Substitutions in an antibody Fv directed at a NUDIX hydrolase

The target is a NUDIX hydrolase from Burkholderiaceae, possibly a single domain of the protein.

Target sequence: MKDRATAVCWKGNQILLVAKVRSKWSLPGGKPERGEQMVDAAIREVQEETRLVIKRPRLACLFVDPRAAHHVFEVDVHLNAVAKPSNEIKHCLWVMPDQISTLRTSSGTREIIELVARMRRSSPPAS

Starting heavy (VH) and light (VL) sequences: VH: EVQLVESGGGLVQPGGSLRLSCAASGFTDIFYSFHWVRQAPGKGLEWIGEILAQTGYANVHEKFKDRFTISVDKAKNSAYLQMNSLRAEDTAVYYCTRTNIANPGNEGFDVWGQGTLVTVSS VL: DIQLTQSPSSLSASVGDRVTITCRASESISSDDDNFLQWYQQKPGKAPKLLIYAADNLQSGVPSRFSGSGSGTDFTLTISSLQPEDFATYYCQQSFSDFTFGQGTKLEIK

Co-folded model of the target and the binder:
């Protein structure tokens, strides 16, 4: 089982998703580099994949699926934030959590989004 | 019902410019890319490029990048093809079409407009 | 760029015939269990119509006499029993990298 930094980036009520060429939609993220803290891996992966610079993401949960232990971080981005596909990423989308069923995703990605969205509805962030 | 309607075709001189429009209707709760595909008289289909409707991020085939650009107006549910430095070989019917991006790369062009004719003639 | 070559370029057939059209890609257009190839029908003066996506999936509203098969570099469109409305030009199209079409196959009445 491998550790993965996974980022839930909120633009208002929308979450950022990414897709590589010929792949399912997923949350931005990846494995930490040697000696890298998980929070720093989340920041780096978001920037590499989408060119967004995120600041002080907070750990929301640990989610374990058969392939990885996801260290799930949350962050709010400015309403004017623009994600640009970069590196191996072909597409970026901002989606409402209730739109996830219209996209091909892994069950883990869908479960993470559902969990984090439920937590956010119970404790909305100060704007 | 999902529909695409092209407009803006016509007669233009070599070296001229023309802007085509593609208006989409019936696109609710679906994430998609607009595509431009052309067909010269008596010839096959040629892909020009695509643009993701939500973000305006475009991919134009290398053959056309220096003369053609694709843009989108999300508020109007419309895509545009700007064609510059037109040549006789650009004479074609220009189609607007789409792909649903729910499963990227694994879906076809399921809705097509009727096409708009561009004639480049001296 | 990935090139698609259709065979034959044209053919004549009769109503009721079984017809097979092939599409060969210059490199594999398959990944995992997915095949990134579509088939379209086009009649004169009309826009193309999607028949088959992902090599073997029949688009909604397309008659079951149309079927697709293949993987890797070799793909086939089959019409099991030609009808008068099936005389048209057929195109394959790959979506593995960008989007390119084969040169077309014109199917004419014998």
């Amino acid at each position: 089982m491998k550790d993965r930094a996974t980022a839930v980036c909120w633009k208002g009520n929308q979450i950022l998703l990414v897709a590589k060429v010929r792949s399912k939609w997923s949350l931005p993220g990846g494995k930490p580099e040697r000696g890298e803290q998980m929070v720093d891996a989340a920041i780096r992966e978001v920037q590499e994949e989408t060119r967004l610079v995120i600041k002080r993401p907070r750990l929301a949960c640990l989610f374990v699926d058969p392939r990885a232990a996801h260290h799930v971080f949350e962050v709010d981005v400015h309403l004017n934030a623009v994600a640009k596909p970069s590196n191996e990423i072909k597409h970026c989308l901002w989606v409402m959590p209730d739109q996830i069923s219209t996209l091909r995703t892994s069950s883990g990605t869908r479960e993470i989004i559902e969990l984090v969205a439920r937590m956010r509805r119970s404790s909305p962030p100060a704007s | 019902e999902v529909q695409l309607v092209e407009s803006g075709g016509g007669l233009v001189q070599p070296g001229g410019s023309l802007r085509l429009s593609c208006a989409a209707s019936g696109f609710t709760d679906i994430f998609y890319s607009f595509h431009w595909v052309r067909q010269a008289p008596g010839k096959g289909l040629e892909w020009i490029g695509e643009i993701l409707a939500q973000t305006g991020y475009a991919n134009v085939h290398e053959k056309f990048k220096d003369r053609f650009t694709i843009s989108v107006d999300k508020a109007k549910n419309s895509a545009y093809l700007q064609m510059n430095s037109l040549r006789a070989e650009d004479t074609a019917v220009y189609y607007c079409t789409r792909t649903n991006i729910a499963n990227p790369g694994n879906e076809g062009f399921d809705v097509w407009g009727q096409g708009t004719l561009v004639t480049v003639s001296s | 760029d990935i090139q698609l070559t259709q065979s034959p370029s044209s053919l004549s057939a009769s109503v009721g015939d079984r017809v097979t059209i092939t599409c060969r890609a210059s490199e594999s257009i398959s990944s995992d269990d997915d095949n990134f190839l579509q088939w379209y029908q086009q009649k004169p003066g009309k826009a193309p119509k999607l028949l088959i996506y992902a090599a073997d999936n029949l688009q909604s509203g397309v008659p079951s006499r149309f079927s697709g098969s293949g993987s890797g570099t070799d793909f086939t469109l089959t019409i099991s029993s030609l009808q008068p409305e099936d005389f048209a030009t057929y195109y394959c199209q790959q979506s593995f990298s960008d989007f390119t079409f084969g040169q077309g196959t014109k199917l004419e009445i014998k």

The site spans target residues A19 to W25, V82 to V95 and Q99 to R104. Initially, heavy F31 lies against target L93, V95, Q99 and L103, CDR-H3 runs past target W25 and R104, and the light chain meets target R22. Salt bridges join heavy E50 to target K90 and light D34 to target R104.

All structures and binding outcomes here are computed predictions, not measurements. Numbering is sequential along each chain, and binder residues are labeled heavy or light. Each trial modifies the incumbent, the best design so far.

Trial 1. Light S31M replaces a CDR-L1 serine that grazes target R22. Introducing it leaves predicted affinity essentially unchanged, and it is not kept. Methionine rests against R22, and heavy A102 gains contact with target L103, but the added packing apparently counts for little.

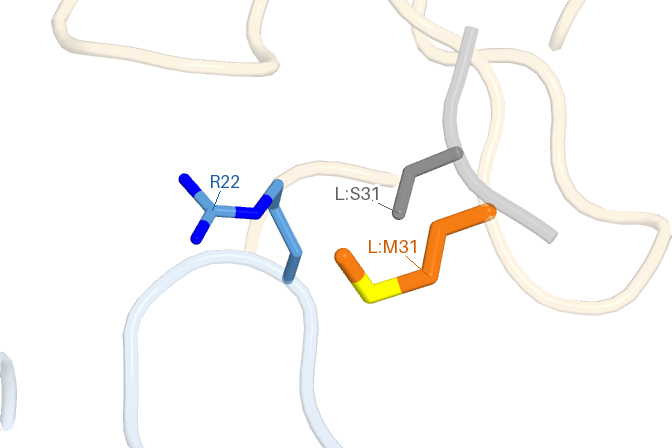
Light S31M beside target R22, with the old side chain gray, the new one orange and target residues blue. Dashes in these pictures mark polar contacts in a single prediction; a bond that most other predictions lack is treated as absent in the text.

Trial 2. Heavy A53P changes a CDR-H2 alanine with no persistent target contact. The modeled complex suggests tighter binding, and this variant becomes the incumbent. Proline also stays off the target, while heavy A102 gains contact with target L103. That contact brought no benefit in trial 1, so proline may instead act by stiffening the loop.

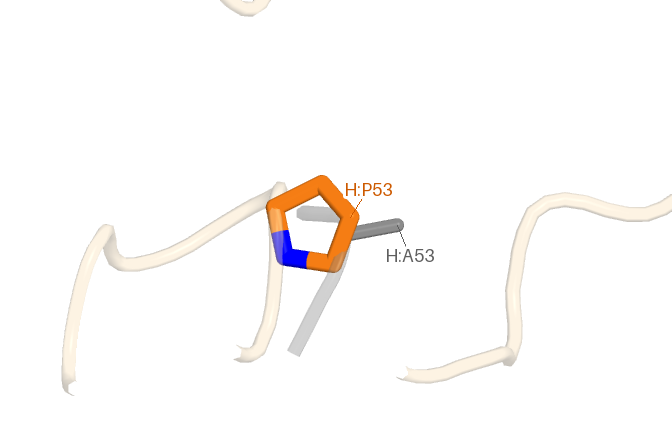
Heavy A53P, with no target residue close enough to draw.

Trial 3. Heavy Q54Y, heavy T55L and light S97Q enter together. Heavy Q54 contacts target L93 and W94 and hydrogen-bonds to the W94 backbone, heavy T55 brushes target A83 and C92, and light S97 brushes target R22. The variant is a far weaker predicted hit and is discarded. It cannot be placed reliably on the target, and no single substitution can be blamed.

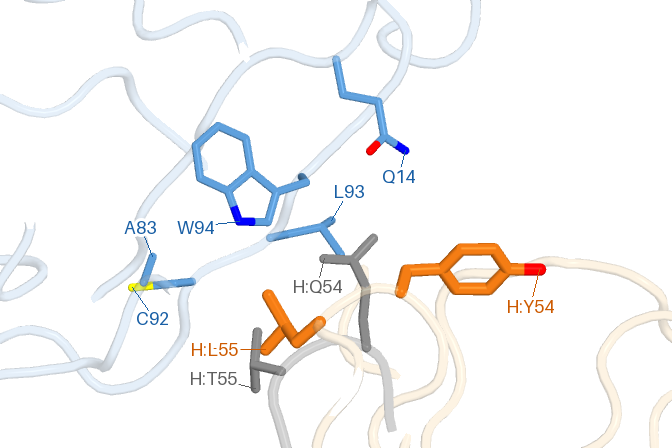
Heavy Q54Y and T55L near target A83, C92, L93 and W94.

Trial 4. Heavy I101V and G105L, in CDR-H3, accompany light F96Y. Heavy I101 and light F96 lie against target W25 and R22, respectively, each hydrogen-bonding through its own backbone, while heavy G105 has no stable contact. Relative to the incumbent, the set makes the predicted interaction stronger, and all three are carried forward.

Valine and tyrosine preserve the old contacts, and leucine adds packing on target R22 and S23. Heavy P104 reaches target A19, and heavy E107 takes over the salt bridge to target K90 from heavy E50. Target R104 loses its hydrogen bond to heavy N103 and its salt bridge to light D34. The new nonpolar packing may outweigh these losses, although no substitution is tested alone.

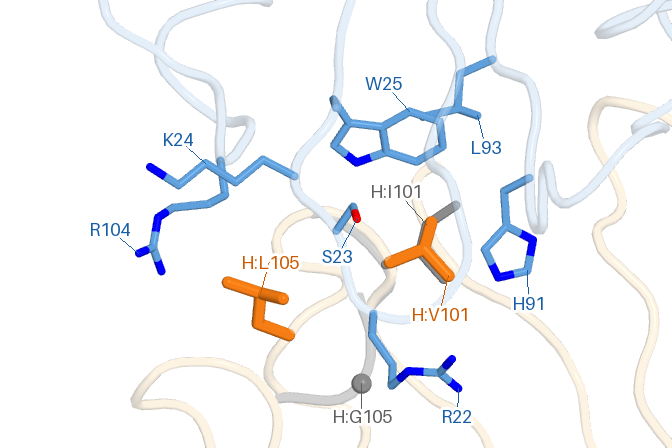
Heavy I101V and G105L near target R22, S23, K24 and W25.

Trial 5. Heavy L52F enlarges a CDR-H2 leucine that rests on target H91. It may render the binder less potent, according to the prediction, and is dropped. The ring additionally reaches target L93, and the salt bridge from heavy E50 to target K90 returns. However, heavy Q54 loses its packing and hydrogen bond with target W94, and heavy F31 leaves target Q99, suggesting that the bulk displaces neighboring residues.

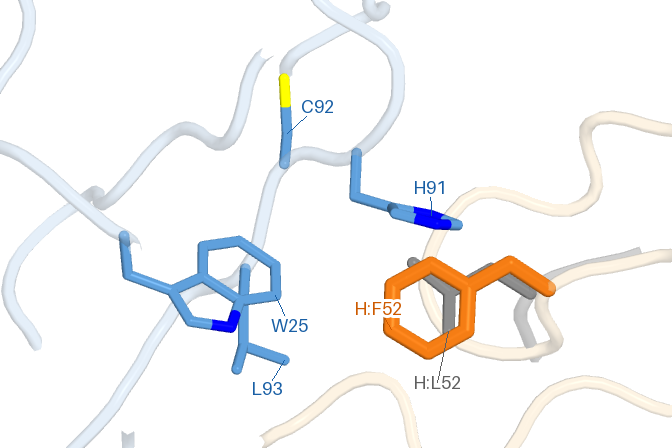
Heavy L52F near target W25, H91, C92 and L93.

Trial 6. Heavy Q54I replaces the glutamine that contacts target L93 and hydrogen-bonds to the backbone of target W94. The variant is expected to bind far more weakly than the incumbent and is set aside. Isoleucine only skims L93 and loses W94. A branched hydrocarbon cannot satisfy a polar backbone group, which probably contributes.

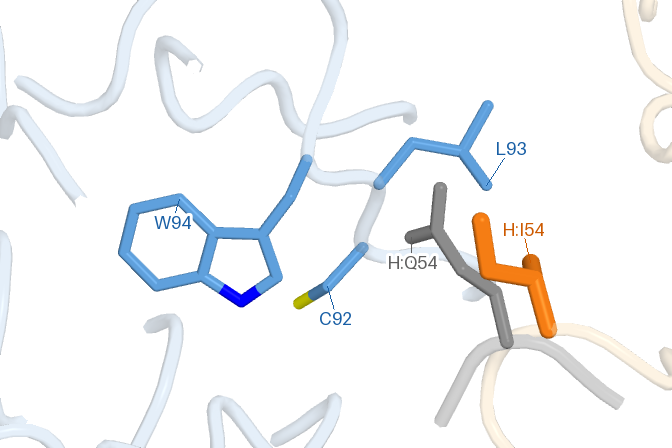
Heavy Q54I near target C92, L93 and W94.

Trial 7. Heavy P104R is combined with light S31K and F36Y. The proline sits against target A19 and W25, while the serine grazes target R22 and the phenylalanine lies against it. Introducing the three sharply decreases predicted affinity, so none is kept. The new arginine makes extensive contacts, including hydrogen bonds to the backbone of target K20 and S23, and the light-chain replacements stay by R22. However, heavy L105 loses target R22 and S23, and heavy N103 loses target R104. Added positive charge near a basic surface and loss of proline's rigidity are both plausible causes.

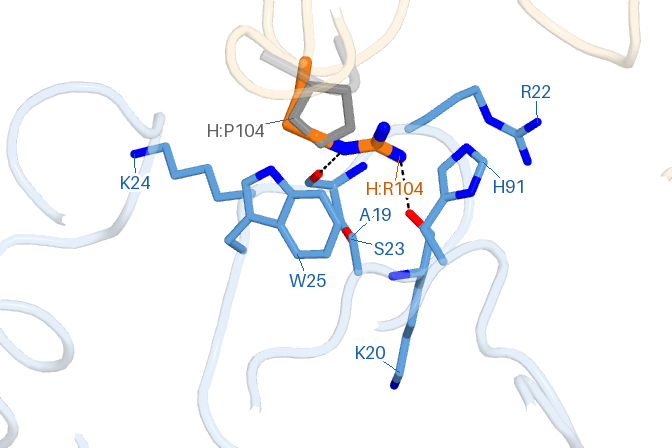
Heavy P104R near target A19, K20, S23, K24 and W25.

Trial 8. Heavy N103D charges a CDR-H3 residue that lies against target R104. The modeled complex suggests no real change in binding, and the incumbent stands. Aspartate adds a salt bridge to that arginine, while heavy P104 loses target A19. The cost of stripping water from the charges may cancel their attraction.

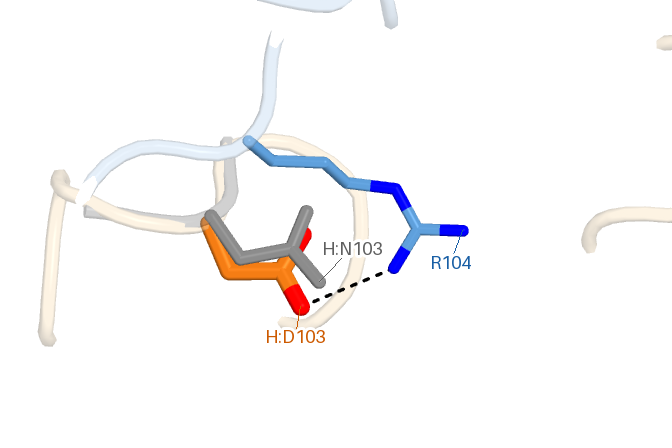
Heavy N103D beside target R104.

Trial 9. Light S97D alters a CDR-L3 serine that has no lasting target contact in the incumbent. The variant is a comparable predicted hit and is not adopted. Aspartate likewise makes no stable contact, so proximity to target R22 appears insufficient for a useful charge pair.

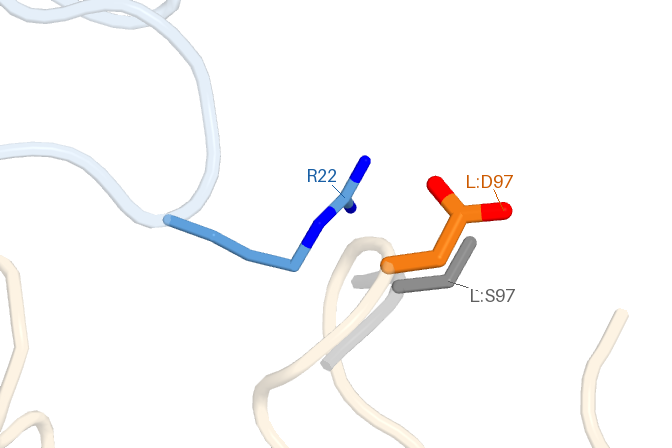
Light S97D near target R22.

Trial 10. Heavy T55S, heavy Y57P and light F36L replace residues resting on target C92, P85 and R22, respectively. Together they make the predicted interaction far weaker, and the incumbent remains. Serine hydrogen-bonds to the C92 backbone and proline contacts target K84 and P85, but leucine fails to hold R22. As in trial 5, heavy Q54 loses target W94 and heavy F31 loses target Q99. A shifted CDR-H2, the missing aromatic rings or both could be responsible.

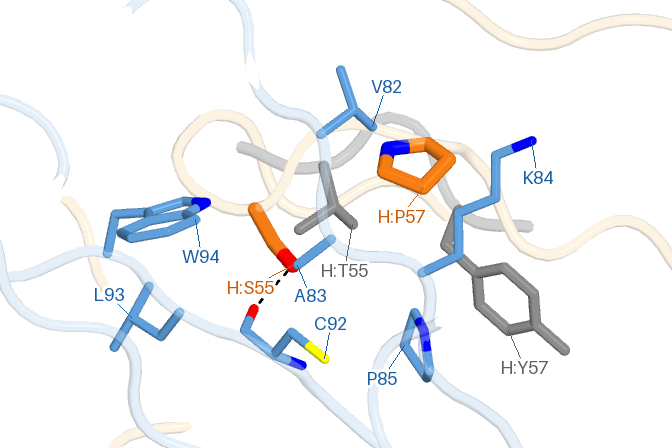
Heavy T55S and Y57P near target K84, P85, C92 and W94.

Trial 11. Light F36W enlarges the CDR-L1 ring lying against target R22. It is predicted to render the binder less potent and is rejected. Tryptophan still contacts R22, but heavy L105 exchanges that residue for target R104. The larger ring may disturb the packing that both chains share around R22.

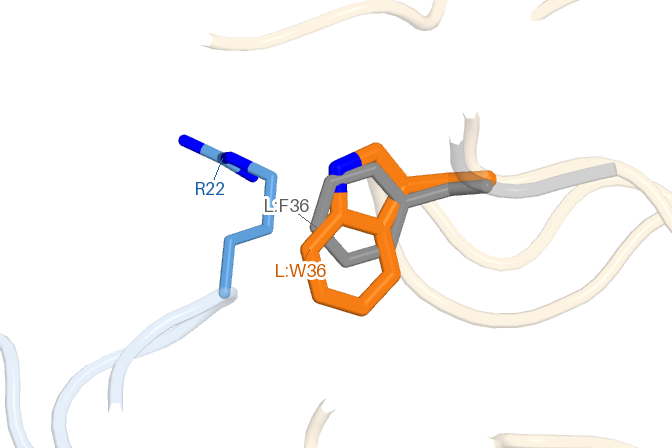
Light F36W beside target R22.

Trial 12. Heavy Q54M substitutes a side chain of similar length for the glutamine that engages target L93 and W94. The variant will presumably bind far more weakly than the incumbent and is discarded. Methionine keeps L93 but loses both packing and the hydrogen bond at W94, suggesting that reach cannot replace the amide.

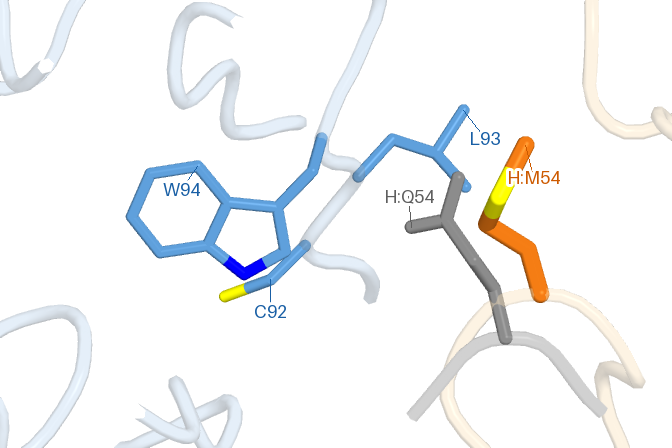
Heavy Q54M near target C92, L93 and W94.

Trial 13. Heavy Q54H puts a polar ring in place of the same glutamine, the partner of the target W94 backbone. Introducing it greatly decreases predicted affinity, and glutamine stays. Histidine retains the hydrogen bond and the packing on target L93 and W94. Heavy P104 loses target A19, but that also occurred harmlessly in trial 8. The contacts do not explain this result.

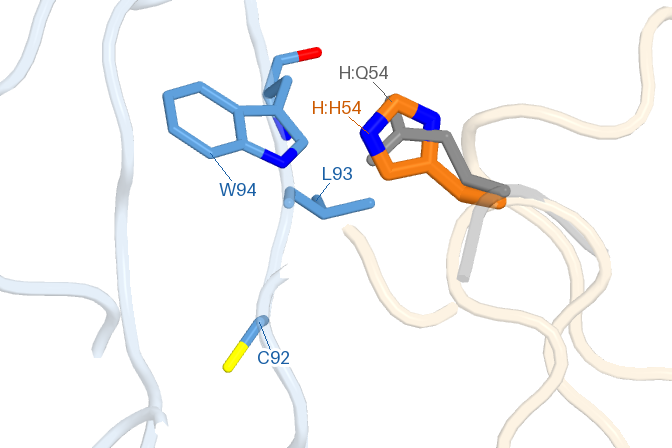
Heavy Q54H near target C92, L93 and W94.

Trial 14. Heavy Q54N shortens the amide side chain at target L93 and W94 by one methylene. The modeled complex suggests tighter binding, and this variant becomes the incumbent. Asparagine keeps the packing and the hydrogen bond to the W94 backbone, while light S31 settles against target R22. The shorter amide may make the same bond with less flexibility to surrender.

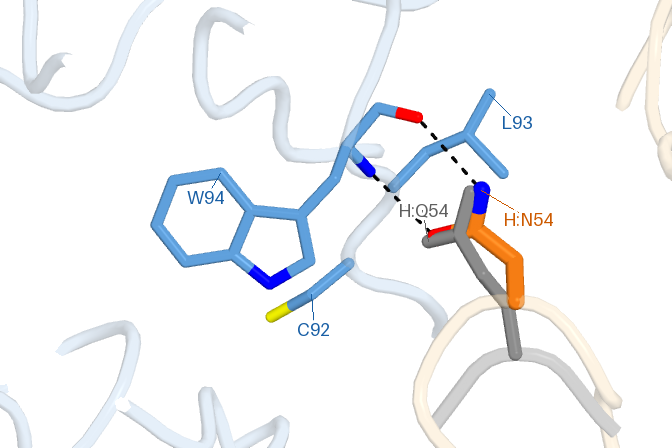
Heavy Q54N near target C92, L93 and W94.

Trial 15. Light D34E lengthens a CDR-L1 aspartate that has lacked a stable target contact since trial 4. The variant is a predicted hit on par with the incumbent and is not retained. Glutamate restores the salt bridge to target R104, while light S31 loses its packing on target R22. As in trial 8, pairing with R104 seems to offer no net gain.

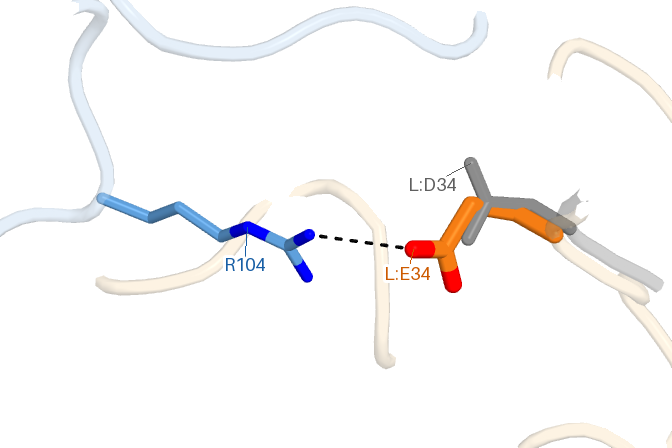
Light D34E beside target R104.

Trial 16. Heavy N54L swaps the amide engaging target L93 and W94 for a similarly shaped hydrocarbon. It makes the predicted interaction far weaker, and asparagine stays. No reliable bound arrangement emerges, consistent with shape alone being insufficient here.

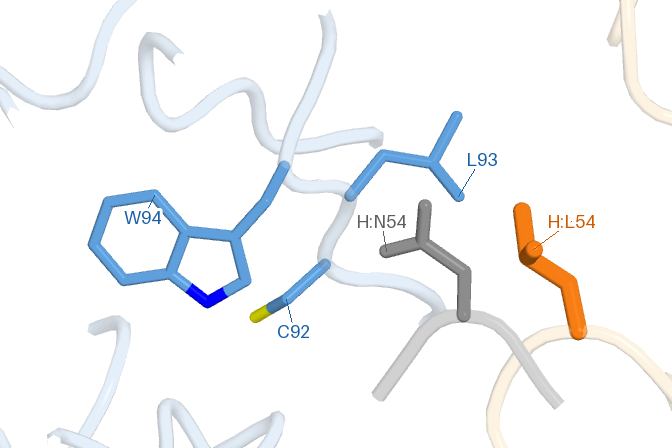
Heavy N54L near target C92, L93 and W94.

Trial 17. Heavy A102R replaces a CDR-H3 alanine whose backbone hydrogen-bonds to that of target R104. The prediction leaves the binder about equally potent, so alanine remains. Arginine keeps the bond and adds packing on target T102 and L103. The position probably contributes mainly through its backbone.

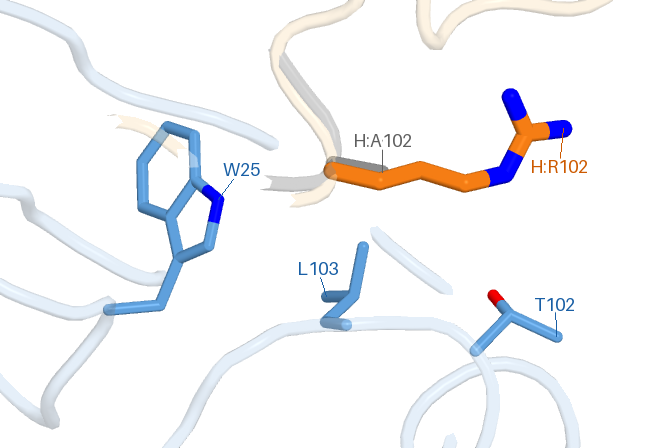
Heavy A102R near target W25, T102 and L103.

The best design is that of trial 14, carrying heavy A53P, Q54N, I101V and G105L and light F96Y. It is predicted to bind far better than the start, with a confidently modeled interface.

Final sequences: VH: EVQLVESGGGLVQPGGSLRLSCAASGFTDIFYSFHWVRQAPGKGLEWIGEILPNTGYANVHEKFKDRFTISVDKAKNSAYLQMNSLRAEDTAVYYCTRTNVANPLNEGFDVWGQGTLVTVSS VL: DIQLTQSPSSLSASVGDRVTITCRASESISSDDDNFLQWYQQKPGKAPKLLIYAADNLQSGVPSRFSGSGSGTDFTLTISSLQPEDFATYYCQQSYSDFTFGQGTKLEIK

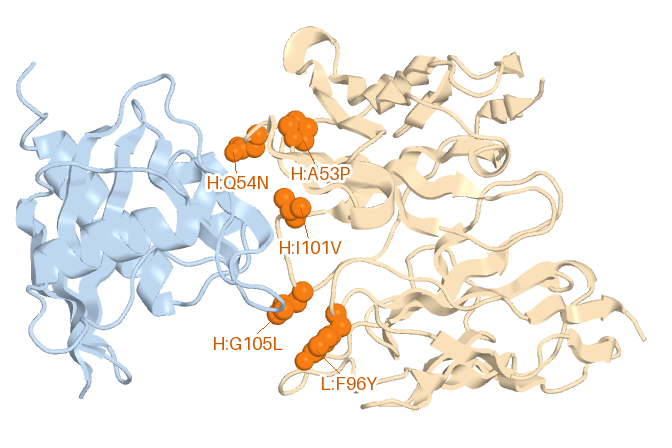
The final complex, with the target pale blue, the binder pale orange and side chains that differ from the start as orange spheres.

The predictions favor an amide at heavy 54, preferably asparagine, bonded to the target W94 backbone. Nearby, they favor proline at heavy 53 and leucine over phenylalanine at heavy 52. Heavy F31 covers the largely nonpolar patch around target L93, V95 and L103, while heavy T55 and Y57 meet target C92 and P85.

In CDR-H3, the favored design uses the backbones of heavy V101 and A102 to bond to target W25 and R104, and heavy E107 to pair with target K90. Nonpolar heavy P104 and L105 cover the region from target A19 to W25. Target R22 is flanked by the rings of light F36 and Y96, though the tyrosine's own contribution is unresolved.

The predictions disfavor hydrophobic residues or histidine at heavy 54, tryptophan at light 36, and the combined changes of trials 3, 7 and 10. Extra salt bridges to target R104 and longer side chains at light 31 or heavy 102 bring no predicted gain.